Designing a nanobody against glia maturation factor

Our target is an animal glia maturation factor.

Target sequence: MSQSPEVCDVDEALVAKLKAFRFRKATNNAAIIMKIDMNKQLVVLDEELEDISLDDLRNELPEQQPRYPFGFPCYQHHHGDGRVSYPLIFIFSSPCDCKPVMQMMYAGSKLRLVKTLNLTKVFEVRDTEELTEEWLKDKLSLFT

Starting nanobody: EVQLVESGGGLVQAGGSLRLSCVASGIPVSTHFIAWYRQPPGNERDWVATIEKDAADYADSVKGRFTVSRDNAKNTLYLQMNSLEPEDTATYYCWDGFTKIWGQGTLVTVSS

Computed backbone of the complex, before any changes:
Amino acid sequence: MSQSPEVCDVDEALVAKLKAFRFRKATNNAAIIMKIDMNKQLVVLDEELEDISLDDLRNELPEQQPRYPFGFPCYQHHHGDGRVSYPLIFIFSSPCDCKPVMQMMYAGSKLRLVKTLNLTKVFEVRDTEELTEEWLKDKLSLFT
Amino acid sequence: EVQLVESGGGLVQAGGSLRLSCVASGIPVSTHFIAWYRQPPGNERDWVATIEKDAADYADSVKGRFTVSRDNAKNTLYLQMNSLEPEDTATYYCWDGFTKIWGQGTLVTVSS
């Protein structure tokens, strides 16, 4: 068993906000960016973004700090049986220029967050320039 | 039982140096996510430095002045504090991120 224990807990206010975000009725493209508050050892809200593209998200993400963006309900996924869904996606952004301790702290805290939200669309990037619509379509094609 | 015990605090003149120790029991410092925090008088606890395995990172306010290290044979984490400033006055705590255990703290007072 080589898996590290979970490090940071999730701020209760953030959990409430994420649940509200998942049940929102709006159909615009939106995202929540989460970060670790080092002083409190918690995963907390960083930013709420409305009416944004994936390109806009790339420009909002720091190149020297990890982050957890979550959202993007407007990117359609066409299933093989003809159904169309609008999945919410979670991204672990861990750019290679981040300090290793920060990358490890975010990696060690990700599992708690994924379990808390019961997420299944979880992706990772090591370079913010990888975050393209083509990349997302490819990742979503692996789900039916 | 997991315990972290800090020591090495004291009164020091501005510009001086101190080395703090955090002796761990019940966990190996070599494989745990260990951090130093500090609580200035009347303020909340602030992150200072973190070490995991061979990697370390520091708060901007202490970069270049503080160094975290460890001695695995003694199961001890160290914080070397150089070029101390009055703003470094605080109670310093050791924290293990895996077990969530805090030490009881050691007081550092930096006089001008």
């Amino acid at each position: 068993m080589s898996q590290s224990p979970e490090v940071c807990d999730v701020d209760e206010a953030l959990v409430a906000k994420l649940k509200a975000f998942r049940f929102r009725k709006a159909t615009n493209n939106a995202a929540i960016i989460m970060k670790i508050d080092m002083n409190k050892q918690l995963v907390v809200l960083d930013e709420e973004l409305e009416d944004i593209s994936l390109d806009d998200l790339r420009n909002e993400l720091p190149e020297q700090q990890p982050r957890y963006p979550f959202g993007f309900p407007c990117y359609q996924h066409h299933h093989g049986d003809g159904r169309v869904s609008y999945p919410l996606i979670f991204i672990f952004s861990s750019p290679c220029d981040c300090k290793p301790v920060m990358q490890m702290m975010y990696a060690g805290s990700k599992l708690r967050l994924v379990k808390t939200l019961n997420l299944t669309k979880v992706f990772e990037v090591r370079d913010t320039e990888e975050l393209t619509e083509e990349w997302l379509k490819d990742k979503l094609s692996l789900f039916t | 039982e997991v315990q972290l015990v800090e020591s090495g605090g004291g009164l020091v003149q501005a510009g001086g140096s101190l080395r703090l120790s955090c002796v761990a029991s019940g966990i190996p410092v070599s494989t745990h996510f260990i951090a130093w925090y500090r609580q200035p008088p009347g303020n909340e606890r602030d992150w200072v430095a973190t070490i995991e395995k061979d990697a370390a990172d520091y708060a901007d306010s202490v970069k270049g002045r503080f160094t975290v290290s460890r001695d695995n044979a003694k199961n001890t984490l160290y914080l070397q504090m150089n070029s101390l400033e009055p703003e470094d006055t605080a109670t310093y705590y050791c924290w293990d991120g895996f077990t969530k255990i805090w030490g009881q703290g050691t007081l550092v007072t930096v006089s001008s």

Every structure and outcome here is computed rather than measured, with each predicted complex scored at its interface.

We begin with D57W, numbering residues sequentially along each chain. The nanobody's Asp57, in CDR2, lies against Lys99, Val101 and Met102 of the target and forms a salt bridge with the lysine. This design scores far below the start, which remains the parent sequence, our best so far. No reliable docked structure emerges. Tryptophan gives up the charge pairing and demands much more room, and either could be the trouble.

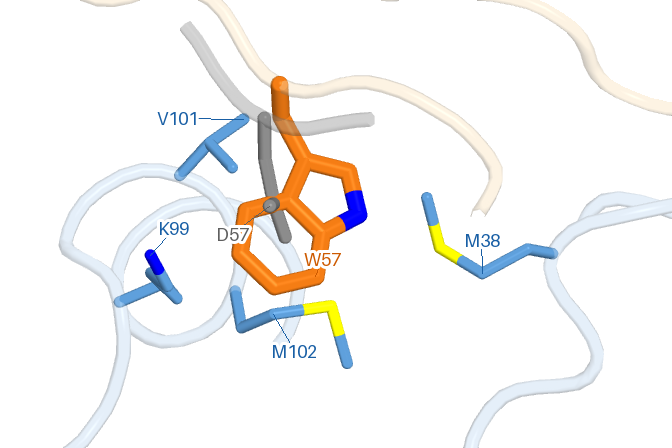
D57W beside target Met38, Lys99, Val101 and Met102, with the old side chain gray, the new one orange and the target blue. Here and below, any dashes link polar atoms that lie close in one sampled model; the discussion ignores those that don't recur across predictions.

Next, W95T+F98L shrinks two aromatics in CDR3. Trp95 rests on the target's Gln41, and Phe98 on its Pro5 and Val7. The modelled interface deteriorates sharply, so we keep neither change. The nanobody's placement becomes uncertain, perhaps because smaller side chains cover too little surface, though we cannot separate their effects.

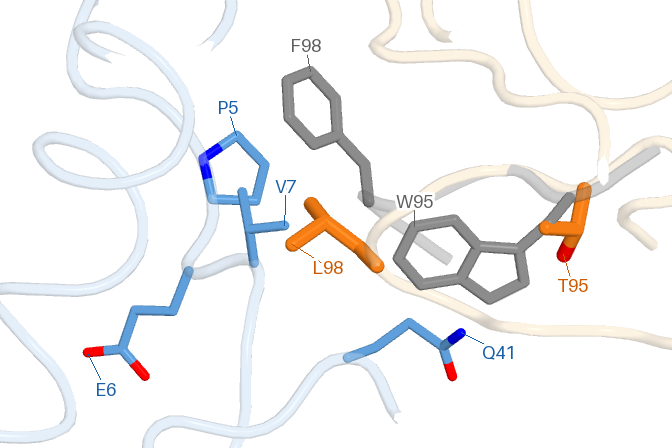
W95T+F98L with target Pro5, Glu6, Val7 and Gln41.

Now consider A55S in CDR2, where alanine only grazes Pro100 and Val101 in a target helix. By the score this design is far superior, and it becomes the parent sequence. Ser55 settles against both residues and hydrogen-bonds to the backbone of Val101, while the nanobody's Asp57 loses its packing on that valine. Serine adds a hydroxyl with very little bulk, which probably lets it anchor the loop close to the helix.

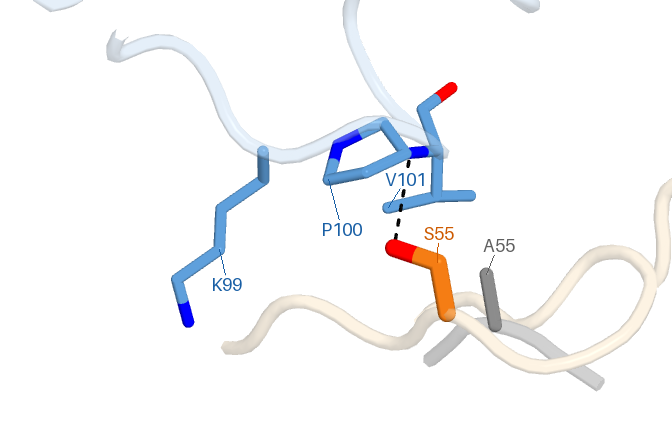
A55S with target Lys99, Pro100 and Val101.

Back in CDR3, we try G97F. Glycine has no side chain and hardly reaches the target's Glu6 and Val7. The modelled interface improves, and we carry this change forward too. Phe97 packs against Val7, Cys8, Met38, Gln41 and Met105, apparently filling a largely hydrophobic space that glycine left empty. Other nanobody residues adjust: Tyr37 gains packing on target Met38 and Phe98 on Pro5, while Thr50 loses it on Val101, Glu52 on Met104 and Lys100 on Val7.

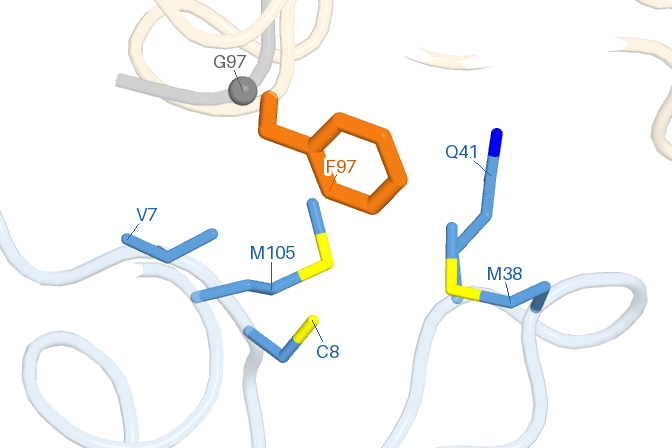
G97F among target Val7, Cys8, Met38, Gln41 and Met105.

With T31S+A56I we alter CDR1 and CDR2 together. Thr31 has no consistent contact with the target, and Ala56 just brushes its Lys99 and Val101. The pair scores far below the parent sequence and is dropped. The prediction no longer settles on a binding position. Branched isoleucine might disturb the loop beside Ser55, but the contacts offer no explanation, and either change could be responsible.

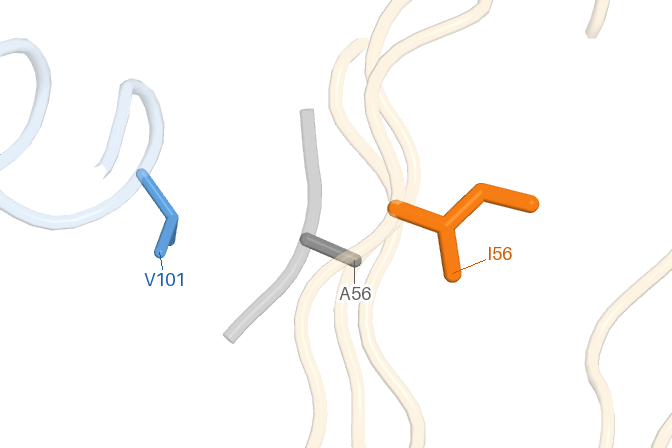
A56I near target Val101.

What about W95H on its own? The tryptophan, you will recall, leans on the target's Gln41. The score is essentially unchanged, and Trp95 stays. Histidine makes only a glancing contact with the glutamine, which suggests that full coverage by the larger ring is dispensable.

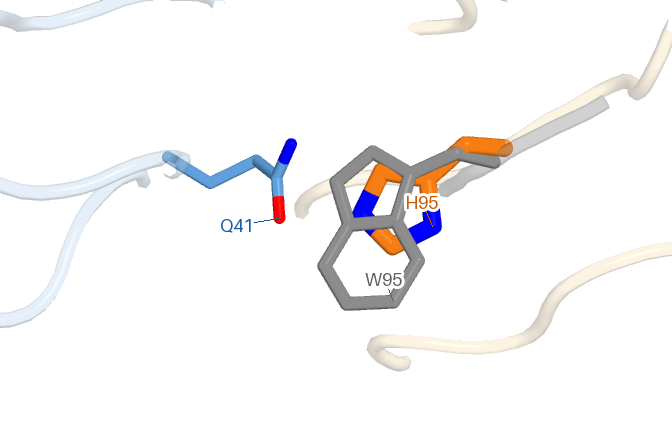
W95H next to target Gln41.

Our next design is I34M+E52Y. Ile34 in CDR1 has no lasting contact with the target, while Glu52 in CDR2 now lies against its Val101. This one scores above the parent sequence and replaces it, so both changes stay. Tyr52 packs on the target's Met104, and Met34 remains out of the interface. An uncharged ring plausibly suits this hydrophobic helix better than a carboxylate, although methionine could be helping indirectly.

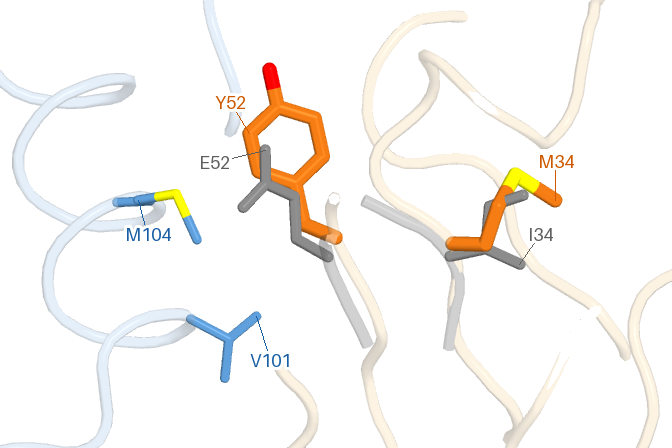
I34M+E52Y with target Val101 and Met104.

Y52V then replaces the tyrosine that sits on target Met104. The two designs come out about level, and we retain tyrosine. Valine reaches both Val101 and Met104, while the nanobody's Phe33 loses its contact with Val101. So a ring seems unnecessary here, and a small hydrophobic group serves about as well.

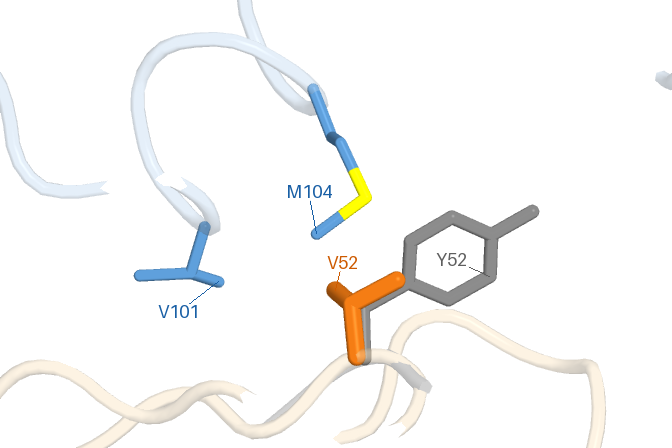
Y52V against target Val101 and Met104.

We turn to F33M+F97Y. Phe33 in CDR1 spans the target's Val7, Val101, Met104 and Met105, and Phe97 meets Val7, Cys8, Gln41 and Met105. The modelled interface holds steady, leaving the parent sequence in place. Met33 keeps the two target methionines, Tyr97 keeps Val7 and Met105, and the nanobody's Thr50 picks up Met105. The hydrophobic center presumably stays covered well enough despite the lost contacts.

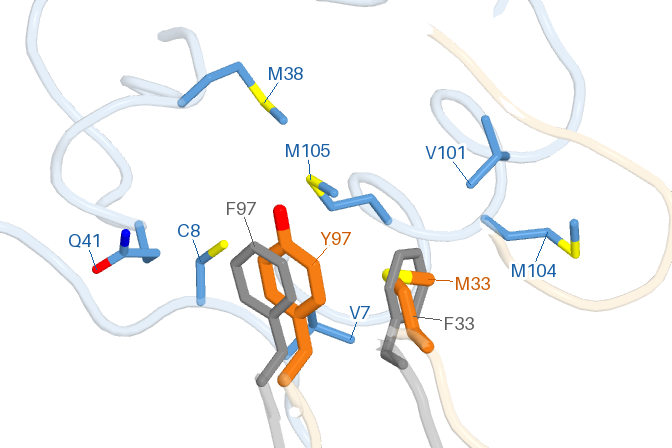
F33M+F97Y with target Val7, Cys8, Met38, Gln41, Val101, Met104 and Met105.

A56M lengthens the alanine that skims the target's Lys99 and Val101. By the score it is neither superior nor inferior, so we do not adopt it. Methionine makes the same faint contacts, and its flexible chain may simply point away from the interface.

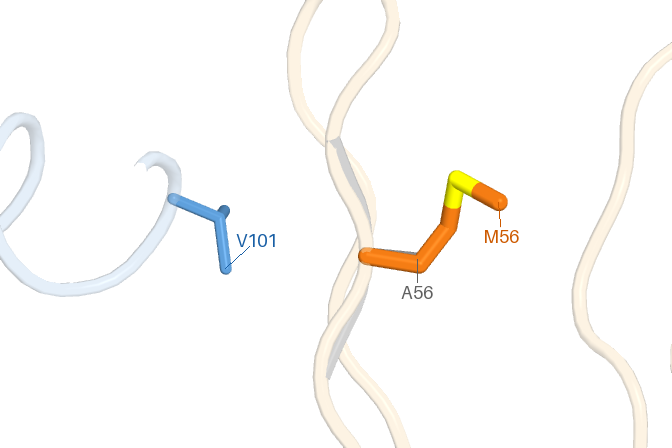
A56M near target Val101.

In F33N+I51K, we change Phe33, with its broad footing on target Val7, Val101, Met104 and Met105, along with Ile51, which scarcely meets Val101. The design is greatly inferior by the score, and we set it aside. There is no trustworthy complex to inspect. Asparagine may cover the hydrophobic patch poorly, or lysine may upset the packing beneath CDR2, or both.

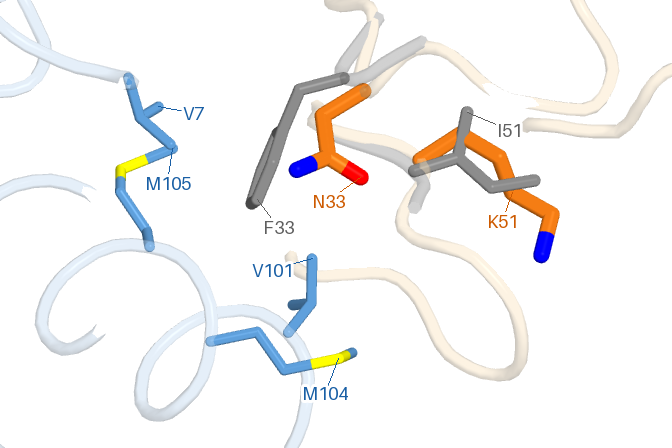
F33N+I51K with target Val7, Val101, Met104 and Met105.

A56S puts a hydroxyl on the alanine at the fringe of target Lys99 and Val101. The score hardly moves, and we keep Ala56. Serine touches those residues just as lightly. Unlike its neighbor at 55, this position apparently offers the hydroxyl no useful partner on the target.

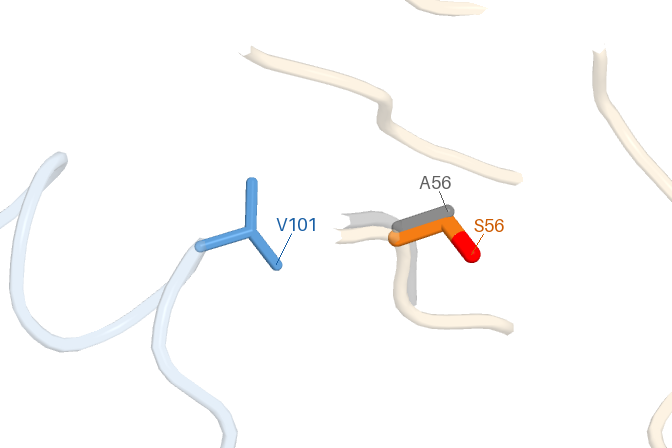
A56S near target Val101.

Staying in CDR2, K53W replaces a lysine that has only marginal contact with the target's Met104. The modelled interface deteriorates badly, so the lysine remains. The model cannot place this nanobody with confidence. The old contact does little to explain that, though a large, rigid ring might not fit the loop.

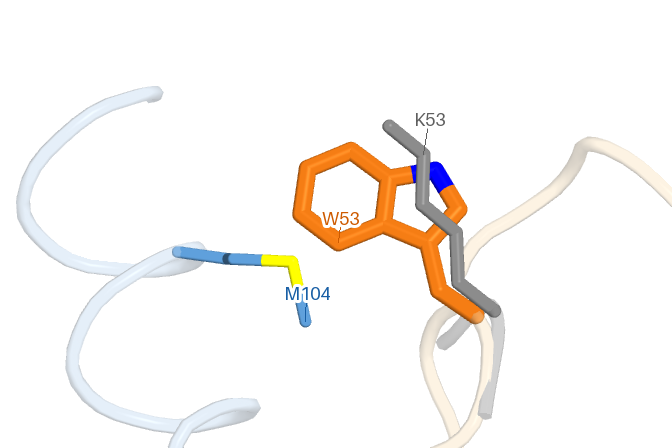
K53W near target Met104.

K100T takes us to CDR3, where the nanobody's Lys100 hydrogen-bonds to the backbone of target Val7. We get a score far below that of the parent sequence, which stands. No dependable binding arrangement is found. Shorter threonine may be unable to preserve that bond, and it also removes a positive charge near a loop containing the target's acidic Glu6 and Asp9.

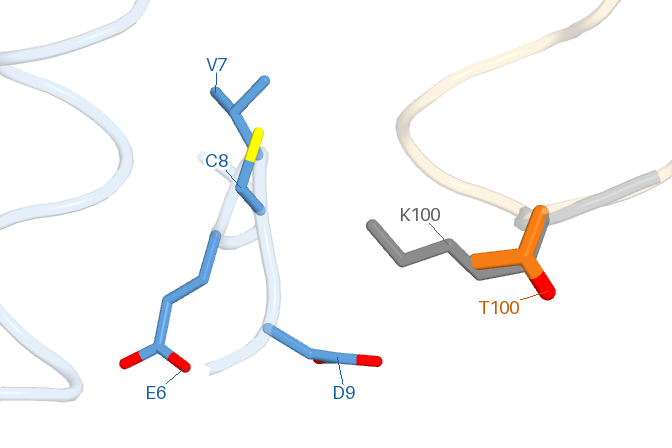
K100T beside target Glu6, Val7, Cys8 and Asp9.

Then comes F33R+D57R. Phe33 covers target Val7, Val101, Met104 and Met105, and Asp57 lies against Lys99 and Met102. This design is far inferior by the score and goes no further. Its docking is unresolved, so we can only infer why. One arginine would bring charge onto a hydrophobic surface, and the other would face the like charge of Lys99.

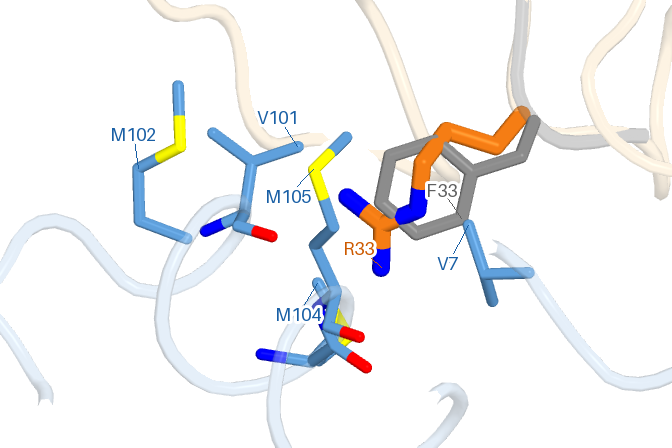
F33R with target Val7, Val101, Met102, Met104 and Met105.

F33L+Y52K changes Phe33, on that same patch, together with Tyr52, on target Met104. It scores far below the parent sequence, and neither change is kept. Again no convincing complex forms in the model. Leucine may fit less well than phenylalanine, or lysine may be unwelcome beside the helix, and this pair cannot tell us which.

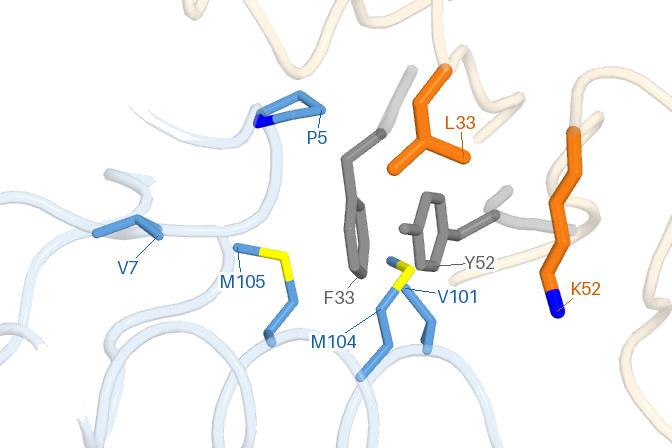
F33L+Y52K with target Pro5, Val7, Val101, Met104 and Met105.

The best design overall therefore carries I34M+E52Y+A55S+G97F. It scores far above the start, and its interface is confidently predicted.

Final nanobody: EVQLVESGGGLVQAGGSLRLSCVASGIPVSTHFMAWYRQPPGNERDWVATIYKDSADYADSVKGRFTVSRDNAKNTLYLQMNSLEPEDTATYYCWDFFTKIWGQGTLVTVSS

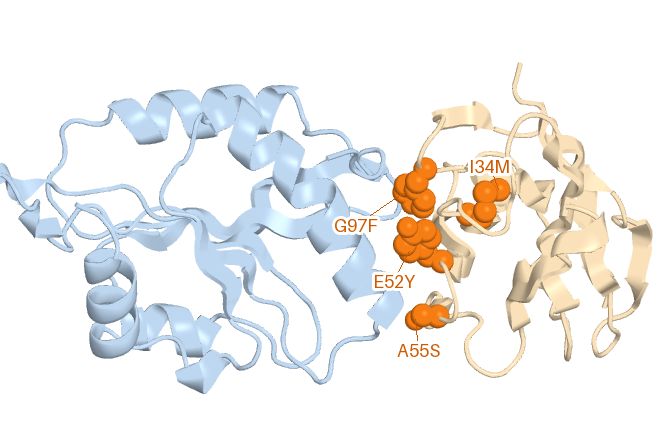
The final complex, with the target pale blue, the nanobody pale orange and the side chains that differ from the start as orange spheres.

So what does this target want? The predictions favor hydrophobic cover over its Val7, Val101, Met104 and Met105. On the nanobody, that means phenylalanine at 33 and 97, with methionine and tyrosine tolerated as a pair, and tyrosine or valine at 52. Around this center they favor serine at 55 to bond with the Val101 backbone, lysine at 100 to bond with the Val7 backbone, and aspartate at 57 beside Lys99. Position 95 accepts tryptophan or histidine near Gln41. Framework Tyr37, Trp47 and Trp102, never varied here, complete the interface around target Met38, Asn39 and Gln41.

The predictions argue against tryptophan at 53 or 57 and threonine at 100, and show no gain from methionine or serine at 56. More tentatively, since these changes come in pairs, they discourage polar or charged residues at 33, positive charge at 51, 52 or 57, isoleucine at 56, and shrinking 95 and 98 together.